# Designing a minibinder for a CdiA tRNA nuclease domain protein

The target is a tRNA nuclease CdiA C-terminal domain-containing protein from Paenibacillus.

Target sequence: MMISSLKWSQIVAGIGMVTGSMKSGKGPYKGRGTSAALDKVKQTIRDAKAKREQAGKSGKGTGEVNKPNLYDKAGNYTGGRTQKELDDLARDPASNGKIEPKNIREREVGLAVEERGQLGKLVRDPQAENGAEFIDTYSGLKWDVKSFESYPSGDNGIPITNPKKGAFTIKQGMKKLQKEFDNGNNVIIDTRKMEPEHVKQLKKAIDEEGVTDKIIWYP

Starting binder: SIEELKQEIKFQKMLLENLIKLMQFLRKRGDNSPQMQRDIETTRELRIDAVELIQMTEEELRRAEQ

Backbone model:
């Protein structure tokens, strides 16, 4: 049983329509239209997968339908990437092809945002000067990872909570974000080393500056 | 047919793009209602399902082209 082009077109348009309604809407979230559109997508994907599995079973010489594997054997999200593709995602063009521990953490952040559905499939931005970490291949937008820390790290990674210098300020954070925006980069902010109050203040400053659409918060 | 599979993949990729855009808007609203959270989780699951479907359909296309 084939899913018709008309049916596909209808469910694609249905998601586009509810997204468009959300752009213009204010007030409390009303999810009825969105839930209905998602249910139709769910049914259509379910039907299409069943068709693909049927085709695989009818094939001579093969009895097993291969499911794509977006996770490795340990359960870590890879997006179906080979190890070479994972390495390339972490390889900083400004570091002469070297992969440093910070690049691995940035890849972890990028892959987590991709897995949760907030970005499409990421590739490494090949631009060395003023580039980002990633390009979202579905939007074409560039995404830099910024790991702000409320306090400088001491030995063993324990924060120095009463430093003479190096404590995070909202002014410094906004300046670093604006530099990325001026370079054409959107920003994923890794908040794992930020005090909750600094995160709250930074979110307020970003909202006041009108640049919320250029920011993804991690976690 | 080969052409039908190619067209189906095209629509599946358009659906994936629209699910990603929907997720961006859902998360930007900042609404923590249970309905918002259910829709976010459903959208995330369907994005993964769509990627799997695209790969399955692309594999069928590859077999048909042999």
């Amino acid at each position: 049983m084939m899913i018709s082009s008309l049916k596909w077109s209808q469910i694609v348009a249905g998601i586009g329509m509810v997204t468009g309604s959300m752009k213009s809407g204010k007030g409390p979230y009303k999810g009825r239209g969105t839930s209905a559109a998602l249910d139709k997508v769910k049914q259509t994907i379910r039907d299409a997968k069943a068709k693909r599995e049927q085709a695989g079973k009818s094939g001579k010489g093969t009895g097993e339908v291969n499911k794509p594997n977006l996770y490795d054997k340990a359960g870590n999200y890879t997006g179906g990437r080979t190890q070479k593709e994972l390495d390339d995602l972490a390889r900083d063009p400004a570091s002469n092809g070297k992969i440093e521990p910070k690049n691995i953490r940035e890849r972890e952040v990028g892959l987590a945002v991709e897995e949760r559905g907030q970005l499409g499939k990421l590739v490494r931005d090949p631009q060395a000067e003023n580039g980002a970490e990633f390009i979202d291949t579905y939007s074409g937008l560039k995404w830099d990872v910024k790991s702000f820390e409320s306090y400088p790290s001491g030995d063993n990674g324990i924060p120095i909570t009463n430093p003479k210098k190096g404590a995070f300020t909202i002014k410094q954070g906004m300046k670093k974000l604006q530099k990325e925006f001026d370079n054409g980069n959107n920003v994923i902010i890794d908040t794992r080393k930020m005090e909750p109050e600094h995160v709250k203040q930074l979110k307020k400053a970003i909202d006041e500056e009108g640049v919320t659409d250029k920011i993804i918060w991690y976690p | 047919s080969i052409e039908e599979l190619k067209q189906e993949i095209k629509f599946q990729k358009m659906l994936l793009e629209n699910l990603i855009k929907l997720m961006q808007f859902l998360r930007k609203r900042g609404d923590n209602s249970p309905q918002m959270q259910r829709d976010i989780e459903t959208t995330r699951e369907l994005r993964i399902d769509a990627v799997e479907l695209i790969q399955m359909t692309e594999e069928e296309l590859r077999r048909a082209e042999q």

All structures and outcomes described here are a model's predictions, plausible but unverified by experiment.

## Trial 1: F11H

Problem: Binder Phe11 rests against target Ser5, Trp8 and Ser9. What does the more polar ring of F11H do?

Solution: The swap is predicted to be tolerated, leaving the start as the running best. His11 still touches Ser5 and Trp8 and hydrogen-bonds to Ser9, perhaps offsetting its lower hydrophobicity.

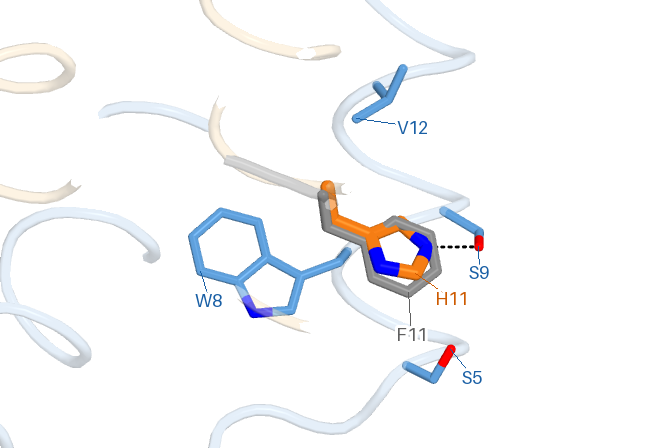
F11H, with the old side chain gray, the new one orange, and target Ser5, Trp8, Ser9 and Val12 blue. These views use one predicted model apiece and draw its polar contacts as dashes; the discussion ignores those that don't recur across predictions.

## Trial 2: R29Y

Problem: Binder Arg29 touches target Met22 and Tyr29 and hydrogen-bonds to the Gly27 backbone. How does R29Y compare?

Solution: It ranks about level and is not kept. The tyrosine preserves those contacts and adds a backbone hydrogen bond to target Pro28, so the positive charge seems dispensable.

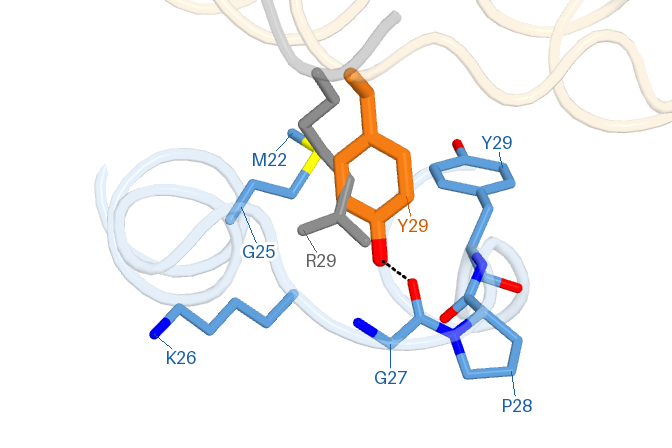
R29Y beside target Met22, Gly27, Pro28 and Tyr29.

## Trial 3: T42W

Problem: Binder Thr42, on helix 2, contacts only target Leu38. What happens with the much larger T42W?

Solution: Predicted affinity hardly moves, and threonine stays. Trp42 also reaches target Ser35, Asp39 and Lys42, polar neighbours that may offer a hydrophobic ring little reward.

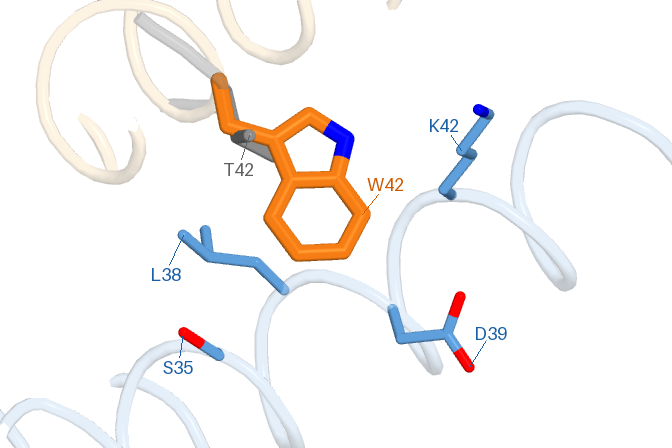
T42W with target Ser35, Leu38, Asp39 and Lys42.

## Trial 4: D31P

Problem: In the binder's loop, Asp31 touches target Tyr29 and hydrogen-bonds to its backbone. What follows from D31P?

Solution: The designs perform alike in silico, so aspartate remains. Pro31 makes no lasting target contact, but binder Arg29 gains hydrogen bonds to the target backbone at Gly25 and Lys26, which may compensate.

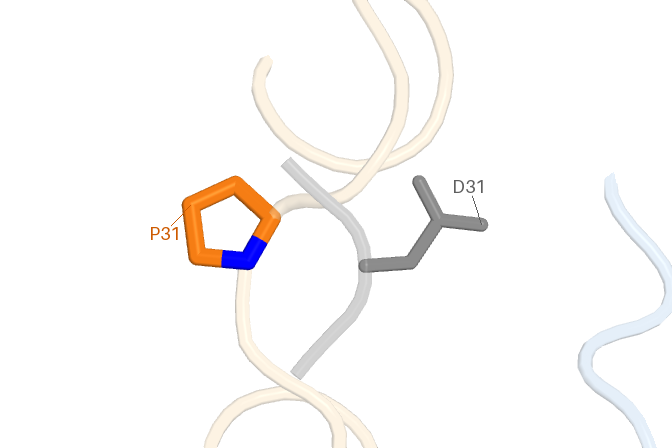
D31P, with the old binder laid onto the new pose and no target residue near enough to draw.

## Trial 5: K28H

Problem: Binder Lys28, late in helix 1, only grazes target Asp213. Does K28H matter?

Solution: The ranking is essentially unchanged, and the swap is left behind. His28 meets target Thr212 and hydrogen-bonds to the Ile215 backbone, while binder Gln24 loses its bond to target Gln118, possibly an even trade.

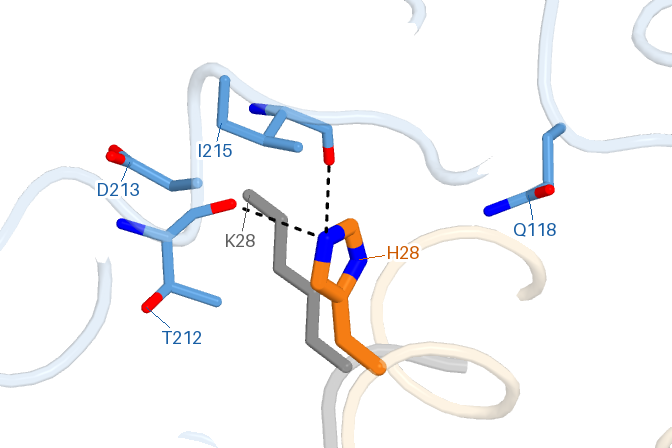
K28H near target Gln118, Thr212, Asp213 and Ile215.

## Trial 6: M36F

Problem: Binder Met36, on helix 2, lies against target Tyr29. How does M36F fare?

Solution: It is expected to enhance affinity and becomes the running best. Phe36 contacts the same tyrosine, and a rigid aromatic ring plausibly suits that partner better than flexible methionine. Nearby, binder Arg29 gains a backbone hydrogen bond to target Pro28, while binder Asp31 loses its own to target Tyr29.

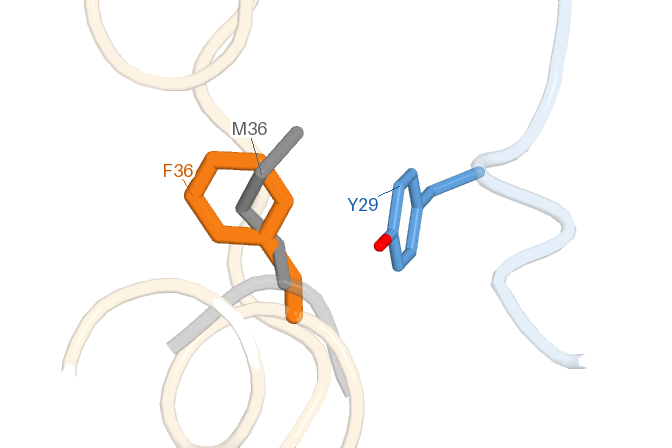
M36F beside target Tyr29.

## Trial 7: L15F

Problem: Binder Leu15, on helix 1, sits against target Val41 and Ile45. What does the larger hydrophobe of L15F bring?

Solution: The variant underperforms the running best in silico. Phe15 additionally reaches target Trp8, Ile11 and Ile15, but binder Leu26, Asp49 and Glu60 lose packing contacts. The ring may disturb how both helices sit.

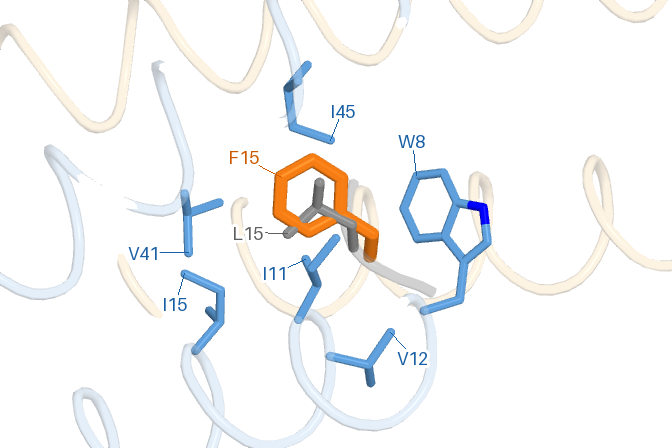
L15F among target Trp8, Ile11, Ile15, Val41 and Ile45.

## Trial 8: L22F

Problem: Further along helix 1, binder Leu22 touches target Ile15 and Thr19. Where does L22F rank?

Solution: It ranks lower, so leucine stays. Phe22 keeps Thr19 and meets target Val18, Met22, Thr34 and Leu38, but leaves Ile15. Leucine's branched, nonpolar shape probably fits this patch better.

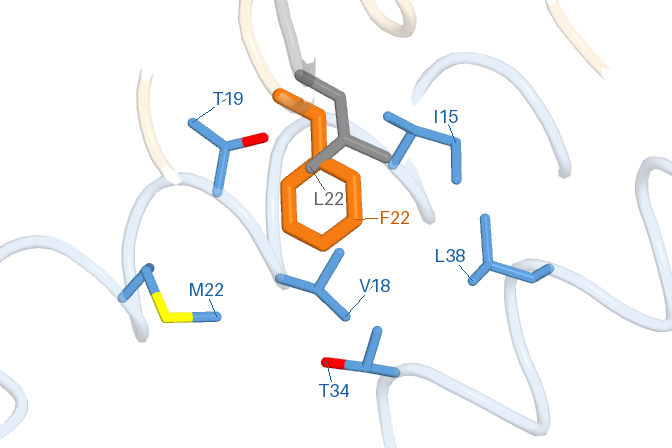
L22F among target Ile15, Val18, Thr19, Met22, Thr34 and Leu38.

## Trial 9: L26W

Problem: Binder Leu26 contacts target Met22 and Tyr29. What is the effect of L26W?

Solution: The swap is predicted to be damaging and is dropped. Trp26 keeps Met22 but trades Tyr29 for target Thr34, and binder Leu22 and Met23 lose contacts. The bulky indole may displace its neighbours on helix 1.

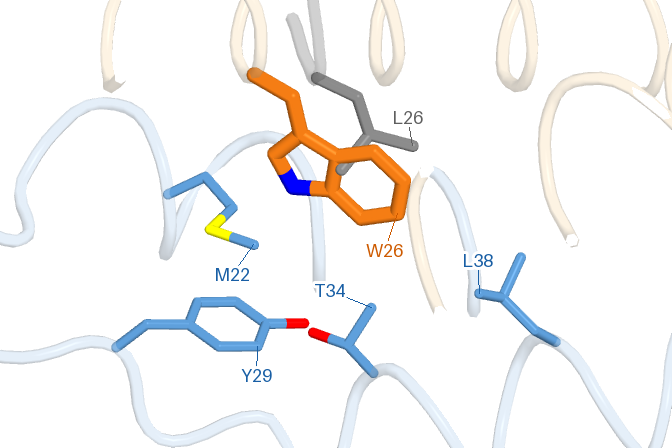
L26W with target Met22, Tyr29, Thr34 and Leu38.

## Trial 10: Q12W

Problem: Binder Gln12 leans on target Trp8. What if Q12W puts another tryptophan there?

Solution: Little change in affinity is expected, and glutamine is retained. Trp12 adds target Thr44 and Ala48, but binder Glu8 loses its hydrogen bond to Trp8, so gains and losses may cancel.

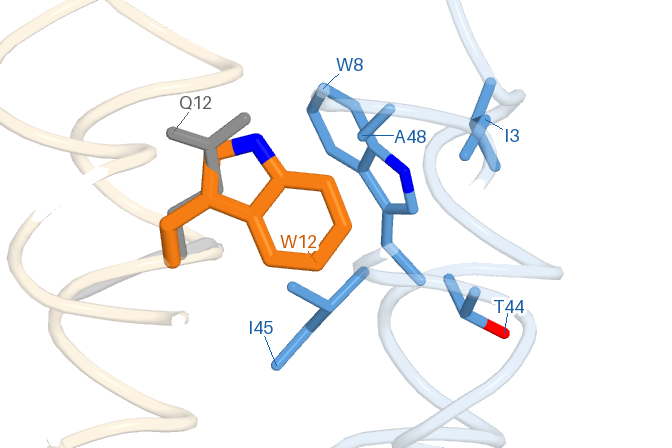
Q12W near target Trp8, Thr44 and Ala48.

## Trial 11: R44Q

Problem: Binder Arg44 lies against target Arg116, another positive residue. How does removing its charge through R44Q play out?

Solution: The variant ranks alongside the running best without replacing it. Gln44 only brushes target Glu115 and Arg116, and any relief from repulsion may be balanced by lost packing.

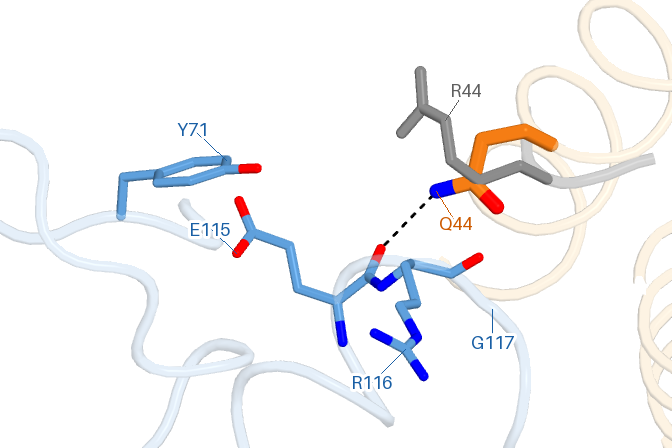
R44Q near target Tyr71, Glu115, Arg116 and Gly117.

## Trial 12: N18D

Problem: Binder Asn18 touches target Ile15 and hydrogen-bonds to the Val12 backbone. What comes of N18D, similar in shape but charged?

Solution: It is predicted to be tolerated, though not adopted. Asp18 keeps Ile15 but, lacking the amide donor, loses the hydrogen bond, which apparently contributes little.

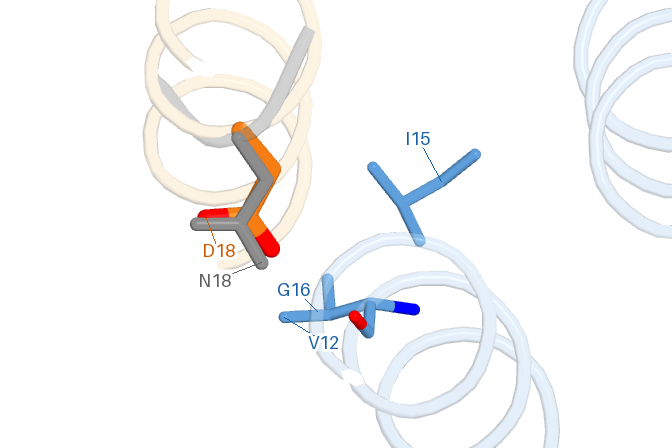
N18D beside target Val12, Ile15 and Gly16.

## Trial 13: L22E

Problem: Binder Leu22 still contacts target Ile15 and Thr19. How does this site respond to L22E?

Solution: The swap is expected to reduce affinity and is discarded. Glu22 makes only glancing contacts, and binder Leu19 loses target Ile15. A carboxylate is costly to bury, and together with L22F this suggests that both shape and hydrophobicity matter here.

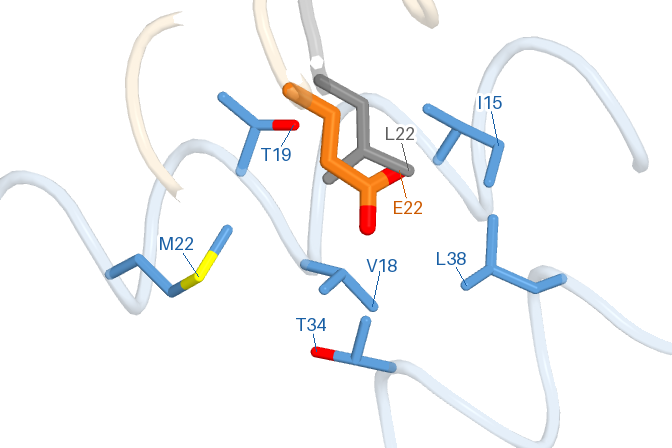
L22E with target Ile15, Val18, Thr19, Met22, Thr34 and Leu38.

## Trial 14: K28Y

Problem: In the running best, binder Lys28 forms a salt bridge with target Asp213. What does K28Y do?

Solution: It underperforms in silico, and lysine stays. Tyr28 touches target Thr212 but cannot form the bridge. That loss may explain the contrast with K28H, made when the lysine scarcely reached Asp213.

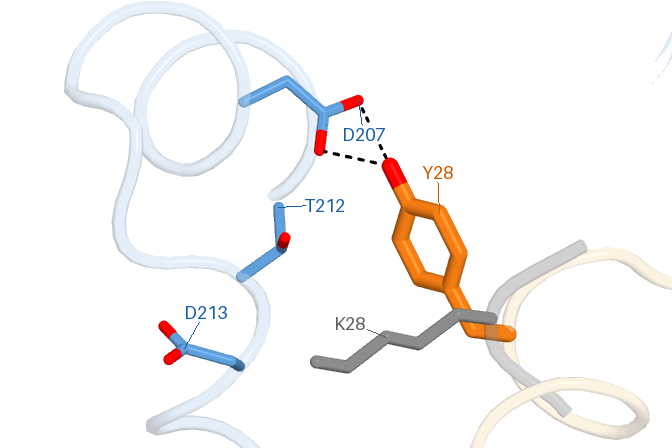
K28Y near target Asp207, Thr212 and Asp213.

## Trial 15: Q55W

Problem: Binder Gln55, on helix 2, touches Pro68 in a target loop. How does Q55W compare?

Solution: It ranks higher and joins M36F in the running best. Trp55 contacts target Lys67 as well as Pro68. The broad indole probably suits the proline ring and the lysine's hydrocarbon stem.

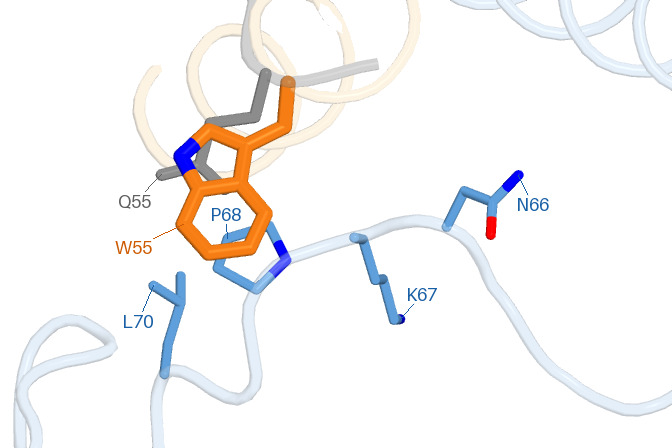
Q55W beside target Asn66, Lys67, Pro68 and Leu70.

## Trial 16: F25I

Problem: Binder Phe25 rests on target Thr19 and Lys23. What happens when F25I removes the ring?

Solution: The predicted effect is neutral, so phenylalanine remains. Ile25 touches target Thr19 and Met22, suggesting that either hydrophobic shape can serve.

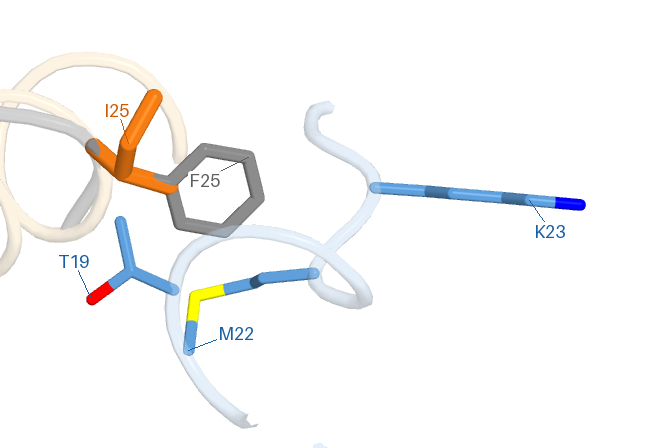
F25I with target Thr19, Met22 and Lys23.

## Trial 17: R47I

Problem: Binder Arg47 contacts target Glu114 and Gly117 and hydrogen-bonds to the backbones of Glu114 and Leu119. What follows from the short, nonpolar side chain of R47I?

Solution: The swap is predicted to be advantageous and is carried forward. The pose shifts, with Ile47 only skimming target Val123, Ile135 and Thr137, while binder Leu16 gains target Pro126 and Ile135. Isoleucine's own contacts explain little; removing arginine may let the binder settle into a better arrangement.

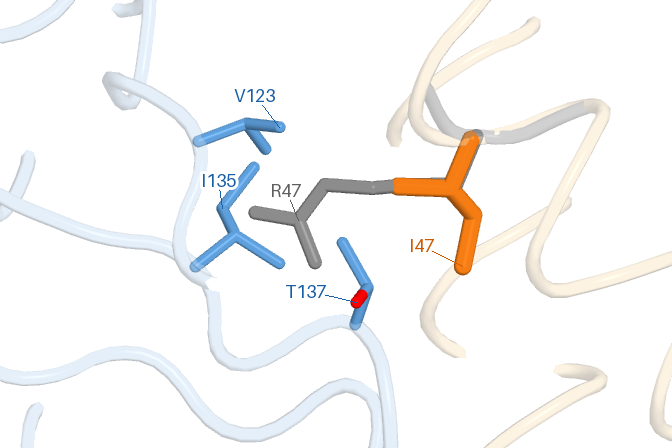
R47I near target Val123, Ile135 and Thr137, with the old binder laid onto the new pose.

## Trial 18: T43F

Problem: Binder Thr43 hardly reaches target Leu38. What does extending it through T43F do?

Solution: The design ranks lower and is set aside. Phe43 contacts target Thr34 and Leu38, but binder Leu15 loses target Val12, and binder Leu19 and Leu22 lose target Ile15. The ring may lever helix 1 out of place.

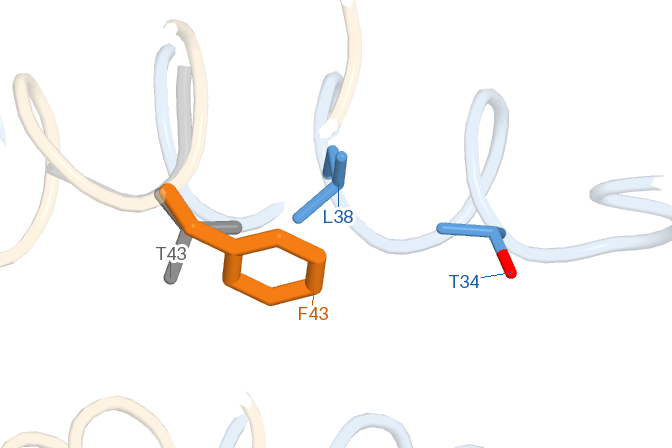
T43F beside target Thr34 and Leu38.

## The final design and what the target wants

The overall best carries M36F, R47I and Q55W, and it far outperforms the start in silico.

Final binder: SIEELKQEIKFQKMLLENLIKLMQFLRKRGDNSPQFQRDIETTRELIIDAVELIWMTEEELRRAEQ

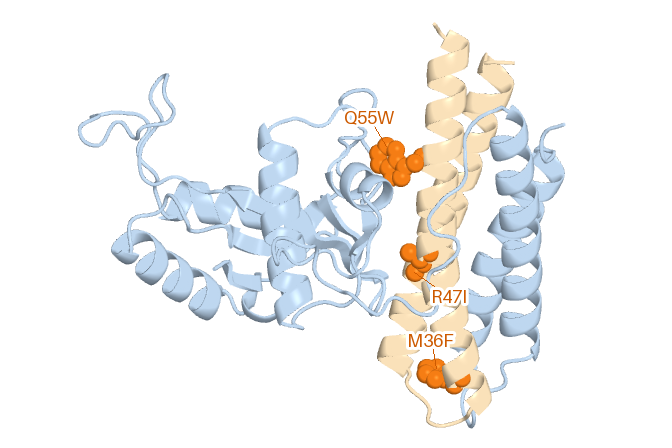
The final complex, with the target pale blue, the binder pale orange and the side chains changed from the start as orange spheres.

The predictions favor leucine-sized hydrophobes at binder positions 15, 22 and 26, facing target Val12, Ile15, Met22, Val41 and Ile45. They favor phenylalanine at 36, against target Tyr29, and isoleucine over arginine at 47. They also prefer tryptophan at 55, which in the final pose lies against target Asp88, Arg91, Pro93 and Arg124.

Other modelled contacts go untested by any swap. Binder Leu46 and Leu53 cover the target helix from Leu38 to Lys49, and binder Glu8, Asp49, Glu52 and Glu60 form salt bridges with target Lys49 or Arg52. Binder positions 11, 12, 18, 25, 29, 31, 42 and 44 accept the alternatives tried, without clear gain.

The predictions disfavor the aromatic swaps at binder positions 15, 22, 26 and 43, glutamate at 22, and tyrosine in place of a salt-bridged Lys28. A larger side chain often reaches more of the target, but it should also be judged by the contacts its neighbours lose.